# Shaping a nanobody against SAT2

The target is SAT2 from Flustrina, possibly a single domain of it: MEGFKIRKATKDDCSEILLMIKELAAFEEMPSDVVKISEETLIEDGFNSNPPFFHAAMADLDGVSVGYVVYYYCYSAFQGGQLLYLEDLYVKESYRGKGYGKKLLKYLMEEAMRQECVCMQWCVLNWNIKAIDFYKSLGAYDLTLKDNIHMYRLYQDTMKKLVA

The starting binder is a 120-residue nanobody: QVQLQESGGGLVQAGGSLRLSCAASGRTDSIYGEAWFRQTPGKEREFVAAIDSDDDSTLYADSVKGRLTISRGNAKNTVSLQMNVLKPDDTAVYYCAANSGFFTPGKVYWGQGTQVTVSS

Co-folded model of the target and the binder:
Amino acid sequence: MEGFKIRKATKDDCSEILLMIKELAAFEEMPSDVVKISEETLIEDGFNSNPPFFHAAMADLDGVSVGYVVYYYCYSAFQGGQLLYLEDLYVKESYRGKGYGKKLLKYLMEEAMRQECVCMQWCVLNWNIKAIDFYKSLGAYDLTLKDNIHMYRLYQDTMKKLVA
Amino acid sequence: QVQLQESGGGLVQAGGSLRLSCAASGRTDSIYGEAWFRQTPGKEREFVAAIDSDDDSTLYADSVKGRLTISRGNAKNTVSLQMNVLKPDDTAVYYCAANSGFFTPGKVYWGQGTQVTVSS
Repeated sequence: MEGFKIRKATKDDCSEILLMIKELAAFEEMPSDVVKISEETLIEDGFNSNPPFFHAAMADLDGVSVGYVVYYYCYSAFQGGQLLYLEDLYVKESYRGKGYGKKLLKYLMEEAMRQECVCMQWCVLNWNIKAIDFYKSLGAYDLTLKDNIHMYRLYQDTMKKLVA
Repeated sequence: QVQLQESGGGLVQAGGSLRLSCAASGRTDSIYGEAWFRQTPGKEREFVAAIDSDDDSTLYADSVKGRLTISRGNAKNTVSLQMNVLKPDDTAVYYCAANSGFFTPGKVYWGQGTQVTVSS
């Protein structure tokens, strides 16, 4: 307990965040450059932009980074206010099973309440049995199952064609 | 880096059985769970079954419940898919997958696939 803390990230954390993003990221080896994110992009988007495109927090144990979160705020007219969207939550492999991920999640819930968010929203892989069981145990509402909503994405090349 | 290799595919008559195996190598201690998916030409990959790395809890697609069973294999770092009462509709390439993310989606590792063909 004493050596563990969660703090807001600074520009100086971006190299460590990038390393952990690469560990977390779901991608397969590809013949082209698949990784789009760089340390410079994280600094620009999270710390030099006004407003910042994302926020981040670090989990430290005895001065060593063991995990991170990346999140941002968006608006829901139906929920009547802003929400906190959790983009990434990751704990380094050698520090798993010690409750640090749950503490990061609690930190975000506290931040959401402090910012008067109406809810917190995120995604999970639909075959991640233990994570889903955990979220159900918290009383989280499964939007996909209960509301029958698909999440869609238009990639940049497609948008370029459509607006040309 | 995790590498996955499927084996055990082949040709079988309807009503028959096959056992697929997936061997993992590399940084396997980073994995939260493994799964089987399948794909027929012209369709998206379809979830089949998953097994949790912590307690071996399982999840099945409705289309395969009672016929297919995911389990840990006897060899280190292996996952098996026992396939019984096979139907022509089960014809597909079967892929093994492994997940490195817990709280939010992480890296999903994929094998190269093994063909299962079920003839009438």

The site includes the target's Leu24 to Glu29 stretch, a strand around Leu86 and Leu89, a loop bearing Glu93 and Arg96, and the segment from Cys123 to Tyr135. The nanobody meets it with its three binding loops, CDR1 to CDR3, and part of its framework. Numbering runs sequentially along each chain, without an antibody scheme.

All structures and binding outcomes here come from computation, not measurement. Each candidate carries one or more swaps in the binder and is compared with the reference, the best design so far.

## CDR3 and its surroundings

Problem: What does Pro105Ala do to the starting design?

Solution: It brings a large predicted loss. The CDR3 proline rests against the target's Cys123, Val124 and Leu125, and with alanine the model cannot place the binder reliably. In this sequence, the loop may depend on the stiffness of the proline ring.

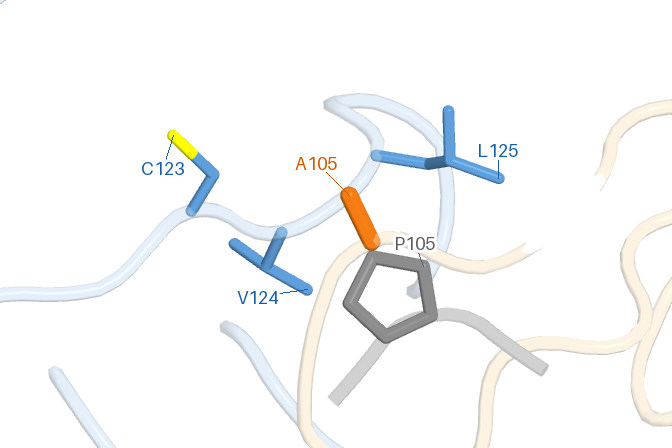
Pro105Ala beside target Cys123, Val124 and Leu125, with the old side chain gray, the new one orange and target residues blue. The close-ups each come from a single predicted structure, whose polar contacts are dashed; some don't hold up in repeat predictions, and the text doesn't count them.

Problem: How does Gly106Trp, one position along, fare?

Solution: The candidate is far inferior by the score. The glycine only grazes target Leu24, Ala25 and Ala26, and the tryptophan version has no dependable bound structure. Sparse contact need not mean free space: the loop may require glycine's small size or flexible backbone.

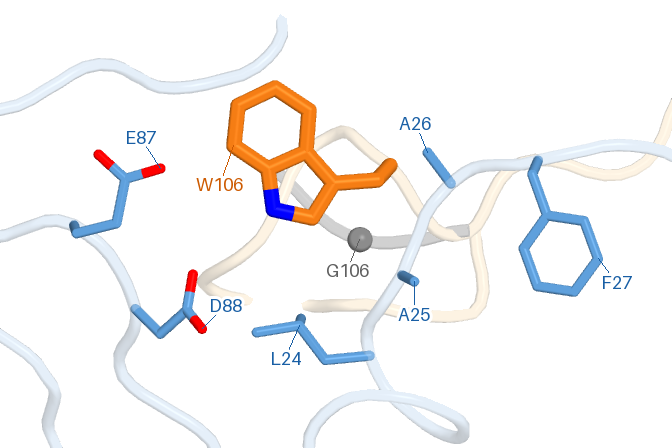
Gly106Trp laid onto the earlier design's pose, near target Leu24 to Phe27, Glu87 and Asp88.

Problem: What follows from Ala50Leu/Leu59Tyr/Thr104Tyr?

Solution: This candidate is much less likely to bind, by the model. In the reference, CDR2 residues Ala50 and Leu59 touch target Trp127 and Ile129 respectively. Binder Thr104 lies against target Leu86 and Asp88 and hydrogen-bonds to the Leu89 backbone. Enlarging all three leaves no convincing complex, which suggests crowding without showing where.

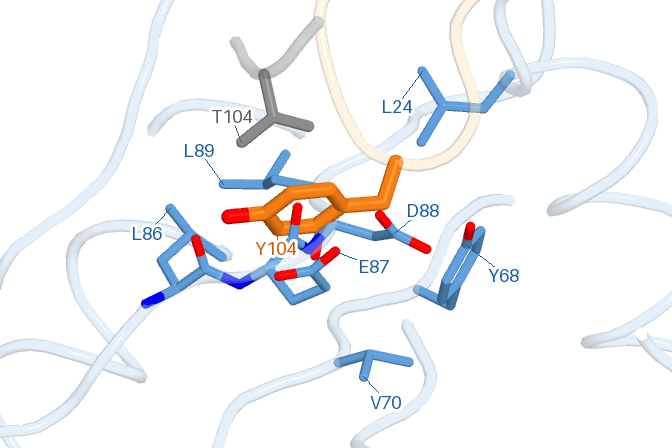
Thr104Tyr laid onto the earlier design's pose, among target residues including Tyr68, Val70 and Leu86 to Leu89.

Problem: How does Ser100Val in CDR3 compare?

Solution: It is superior by the score and becomes the reference. Serine and valine both make only glancing contact with target Glu23, Leu24 and Arg96, so the contacts do not explain the gain. The branched valine may help hold the loop's shape.

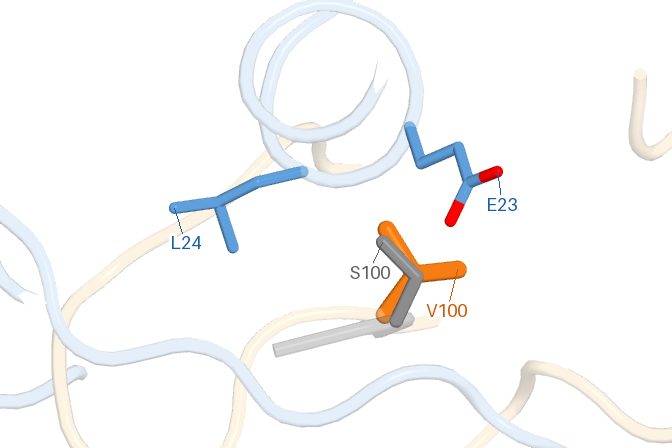
Ser100Val beside target Glu23 and Leu24.

## Contacts across the binding loops

Problem: With Val100 in place, what comes of Ser30Asn/Leu59Gln/Gly101Ala?

Solution: The result is a predicted loss. Binder position 30 gives up a backbone hydrogen bond with target Arg96. Gln59 keeps leucine's contact with target Ile129 but loses Trp127, while Ala101 retains the backbone hydrogen bond with target Asn128. Either missing contact could matter, and a polar glutamine is plausibly a poorer neighbour for the tryptophan ring.

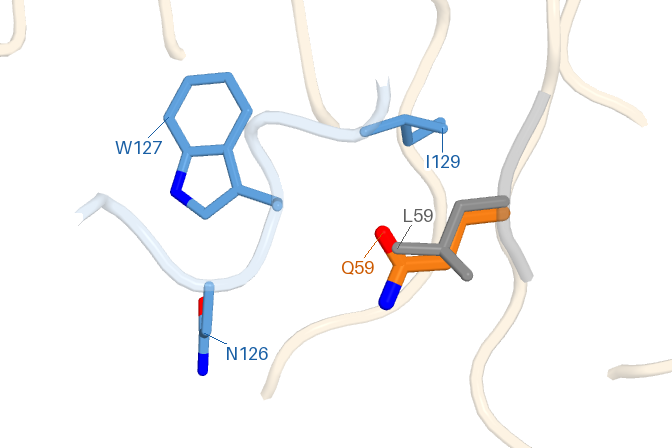
Leu59Gln beside target Asn126, Trp127 and Ile129.

Problem: Where does Ile51Arg/Asn99Leu/Pro105Leu stand?

Solution: It is far inferior by the score. Binder Ile51 hardly reaches target Ile129, but Asn99 sits against target Leu125 and Trp127, and Pro105 against target Cys123 to Leu125. The candidate's placement is too uncertain to show new contacts, and no single swap can be blamed.

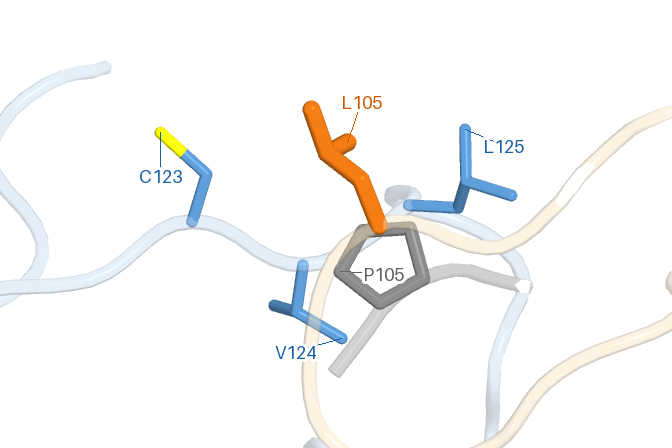
Pro105Leu beside target Cys123, Val124 and Leu125.

Problem: What is the effect of Lys107Gly in CDR3?

Solution: The candidate is more likely to bind, by the model, and Gly107 joins Val100 in the reference. Lysine's contact with target Ala25 goes, but the hydrogen bond to target Leu24 survives, since it joins two backbones. Elsewhere, salt bridges appear from binder Arg27 to target Glu23 and from binder Asp54 to target Lys130. Glycine may let the binder settle a little differently.

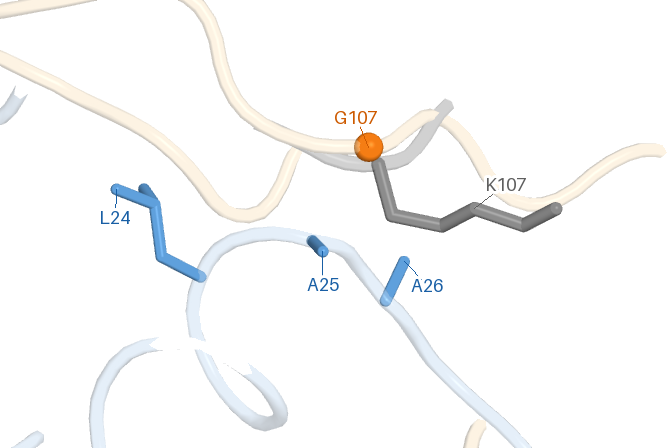
Lys107Gly beside target Leu24, Ala25 and Ala26.

Problem: How does the new reference respond to Tyr109Leu?

Solution: A large predicted loss follows. The tyrosine, at the end of CDR3, leans on target Ala26, and with leucine no trustworthy arrangement emerges. Hydrophobic character alone seems not to replace the flat ring and its hydroxyl.

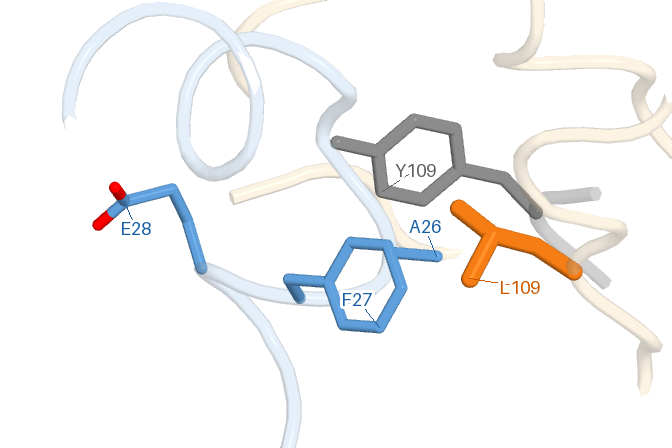
Tyr109Leu beside target Ala26, Phe27 and Glu28.

## Along the target's Cys123 to Asp133 segment

Problem: What does Ser57Arg in CDR2 change?

Solution: It is about level by the score, so the reference stays. Arginine keeps serine's contact with target Ile129 and adds a salt bridge to target Asp133. Binder Gln1, Asp54 and Tyr109 gain packing against target Glu28, Lys130 and Glu29 respectively, while the bridge from binder Arg27 to target Glu23 disappears. A new charge pair need not yield a net gain.

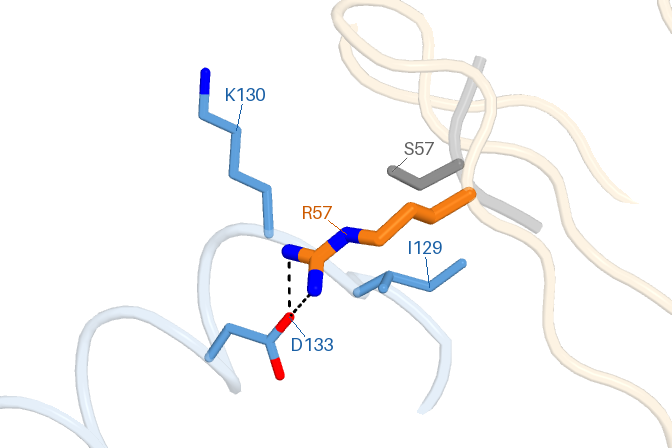
Ser57Arg beside target Ile129, Lys130 and Asp133.

Problem: What happens with Pro105Phe?

Solution: The candidate is less likely to bind, by the model. Phenylalanine trades proline's packing against target Cys123 and Val124 for contact with Leu125 and a hydrogen bond between its backbone and that of Cys123. Binder Phe103 loses target Phe134, and binder Thr104 loses target Glu87. The large ring may fit this spot less well than a compact residue.

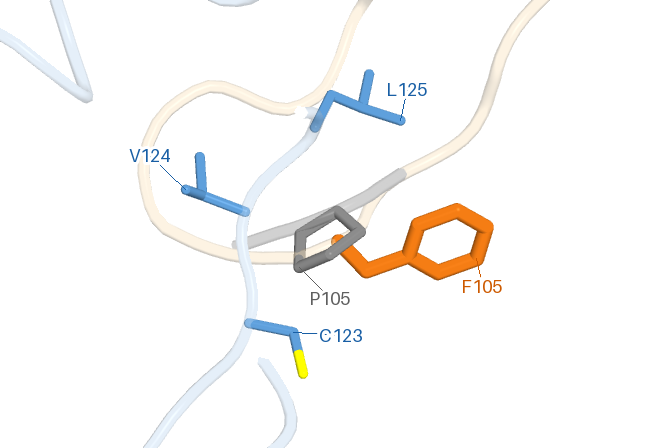
Pro105Phe beside target Cys123, Val124 and Leu125.

Problem: How does Ala50Leu fare on its own?

Solution: By the score it is far inferior. Alanine's methyl group sits against target Trp127, and with leucine the complex cannot be modelled with confidence. Binder Ala35, Phe37 and Phe47 also surround that tryptophan, so a longer side chain probably takes space the ring needs. This swap could have sufficed to sink the earlier triple that contains it.

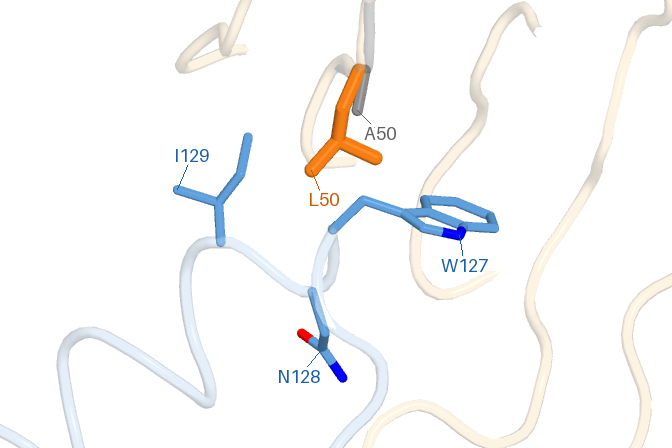
Ala50Leu laid onto the earlier design's pose, beside target Trp127, Asn128 and Ile129.

Problem: What does Ser57Thr bring?

Solution: The prediction is essentially unchanged, and Ser57 stays. Threonine touches target Ile129 as serine does. Binder Gln1 gains contact with target Glu28, while binder Arg27 and Asp54 lose their salt bridges to target Glu23 and Lys130. Those bridges therefore seem to carry little weight.

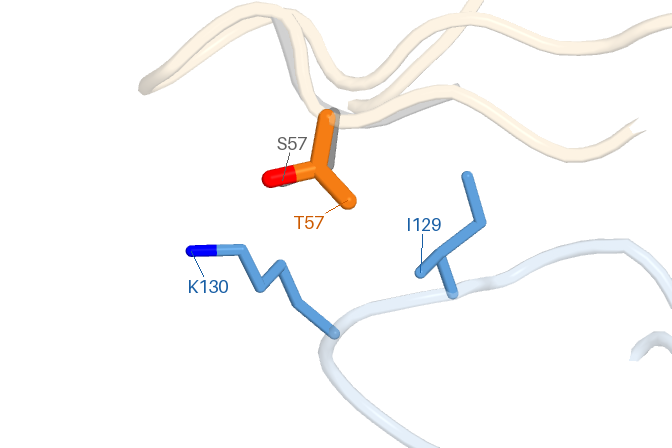
Ser57Thr beside target Ile129 and Lys130.

## The target's Leu24 to Glu29 stretch and other patches

Problem: What is the result of Thr58Lys/Ala98Val/Gly106Leu?

Solution: The predicted loss is large. Binder positions 58 and 98 remain barely in reach of target Ile129 and Trp127. Leu106 gains packing against target Leu24 and Asp88, and binder Pro105 against target Leu125. However, binder Gly101 loses its backbone hydrogen bond with target Asn128, and binder Phe103 and Thr104 lose target Phe134 and Glu87. Leucine may displace CDR3, though the swaps are not separated here.

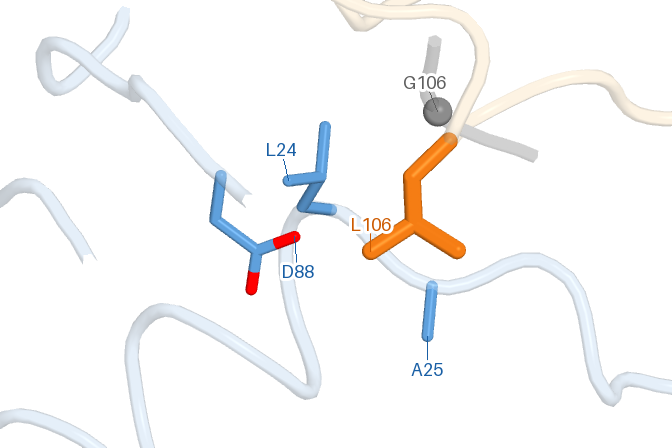
Gly106Leu beside target Leu24, Ala25 and Asp88.

Problem: How does Tyr109Arg compare with the reference?

Solution: By the model, binding is much less likely. Tyrosine's contact with target Ala26 gives way to a binder with no settled position. Target Glu28 and Glu29 are nearby, yet a positive charge apparently cannot make up for the ring.

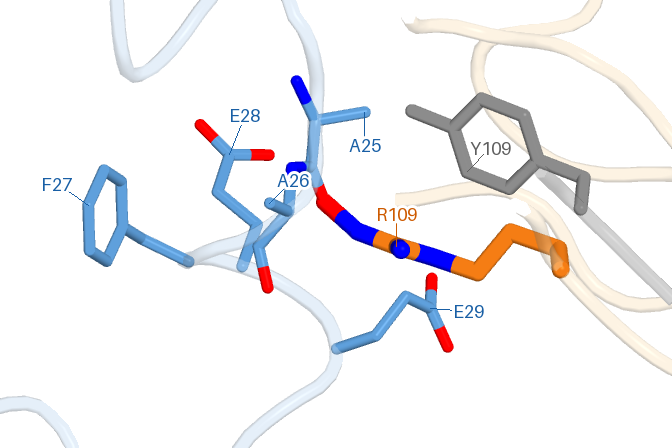
Tyr109Arg beside target Ala25 to Glu29.

Problem: And what of Tyr109Met?

Solution: It too is far inferior by the score. Methionine is flexible and nonpolar, but yields no reliable complex in which to judge the contact with target Ala26. Together with leucine and arginine, it points to a need for something particular to tyrosine, perhaps its aromatic shape.

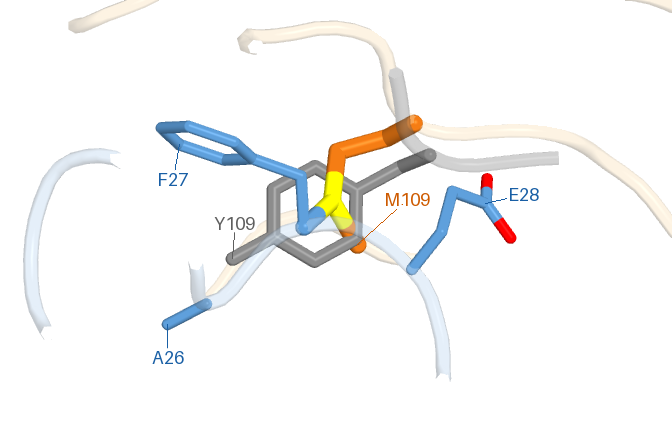
Tyr109Met beside target Ala26, Phe27 and Glu28.

Problem: What comes of Ala35Leu/Thr58Phe/Gly106Phe?

Solution: The candidate shows a large predicted loss. In the reference, binder Ala35 meets target Trp127, while Thr58 and Gly106 only brush target Ile129 and Leu24. The new contacts cannot be read because the placement is uncertain. Crowding at 35 or 106 would agree with earlier results, but neither is isolated.

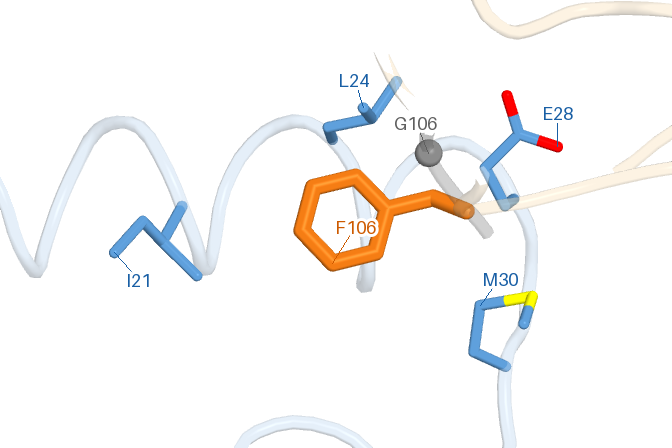
Gly106Phe beside target Ile21, Leu24, Glu28 and Met30.

## Around the target's Asn128 and Lys130

Problem: Where does Asp54Ser/Gly101Asn/Pro105Ala stand?

Solution: It gives a predicted gain, and all three swaps enter the reference. Asn101 keeps the backbone hydrogen bond with target Asn128 and adds packing against target Leu24. Ala105 preserves contact with target Cys123 and Val124 and forms a hydrogen bond to the Cys123 backbone, plausibly through the backbone NH that proline lacks. Ser54 gives up the salt bridge to target Lys130, and binder Arg27, Phe103 and Thr104 lose target Glu23, Phe134 and Glu87 respectively.

Pro105Ala alone is a large predicted loss in the starting design. Here it has two companion swaps as well as Val100 and Gly107, so its effect appears to depend on context, and no one swap earns the credit.

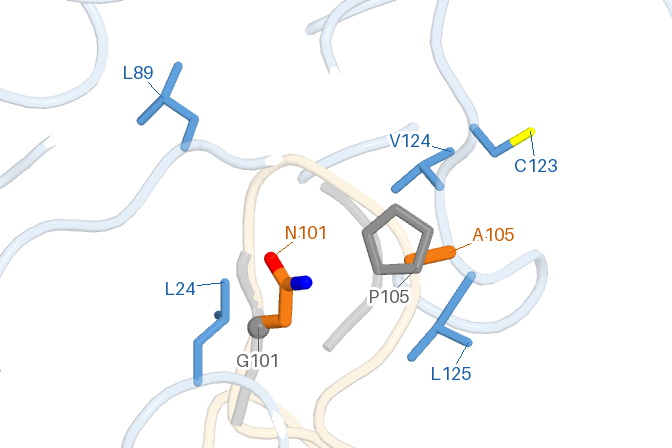
Pro105Ala and Gly101Asn with target Leu24, Leu89 and Cys123 to Leu125.

Problem: What does Ser30Ala/Ser57Gln/Ala98Trp do to this reference?

Solution: It is far inferior by the score. Ala30 loses serine's backbone hydrogen bonds with target Glu93 and Arg96. Gln57 keeps target Ile129 and adds a hydrogen bond to target Lys130, while Trp98, like alanine, scarcely meets target Trp127. The lost bonds or the bulk at the base of CDR3 could be responsible, but the contacts cannot settle which.

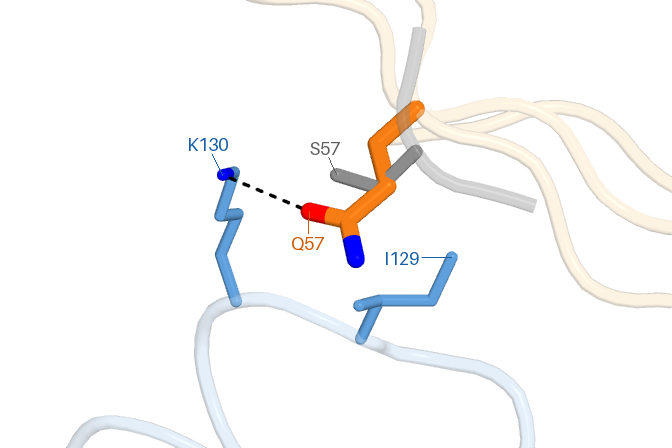
Ser57Gln beside target Ile129 and Lys130.

## The whole interface

The best design carries Asp54Ser/Ser100Val/Gly101Asn/Pro105Ala/Lys107Gly and is far superior to the start by the score.

Its sequence is: QVQLQESGGGLVQAGGSLRLSCAASGRTDSIYGEAWFRQTPGKEREFVAAIDSSDDSTLYADSVKGRLTISRGNAKNTVSLQMNVLKPDDTAVYYCAANVNFFTAGGVYWGQGTQVTVSS

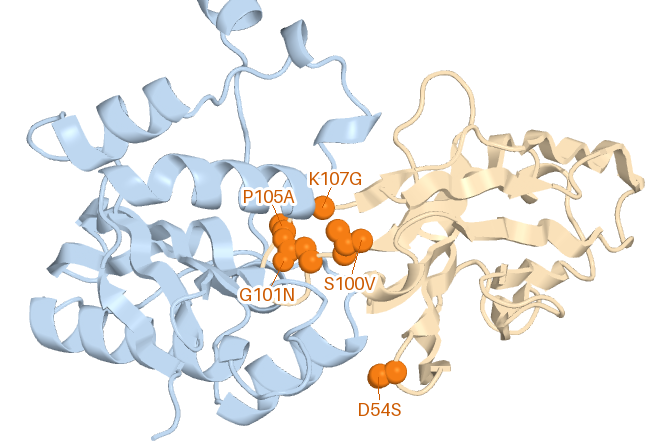
The final complex, with the target pale blue, the binder pale orange and the side chains that differ from the start as orange spheres.

The predictions favor a binder that cups target Trp127, with small Ala35 and Ala50 beside aromatic Phe37 and Phe47, supported by Leu59, Ala97, Asn99 and Val108. Of these, only the preference for a small residue at 50 is tested alone.

In CDR3, they favor valine at 100, glycine at 106 and 107, and tyrosine at 109 against target Ala26 and Glu29. Position 105 suits a compact residue, with alanine favored only in the combination that includes Asn101 and Ser54. The binder's Phe102 and Phe103, never swapped, supply aromatic packing against target Lys130 and Ala131 and against target Leu89 and Gly101, while binder Thr104 meets target Leu86. In CDR1, Ser30 and Tyr32 provide hydrogen bonds around target Arg96.

Binder position 57 accepts serine, threonine or arginine about equally, and added salt bridges are an unreliable guide to predicted gain. The predictions argue against bulk at 50 or 106, a large ring at 105, and the replacement of Tyr109.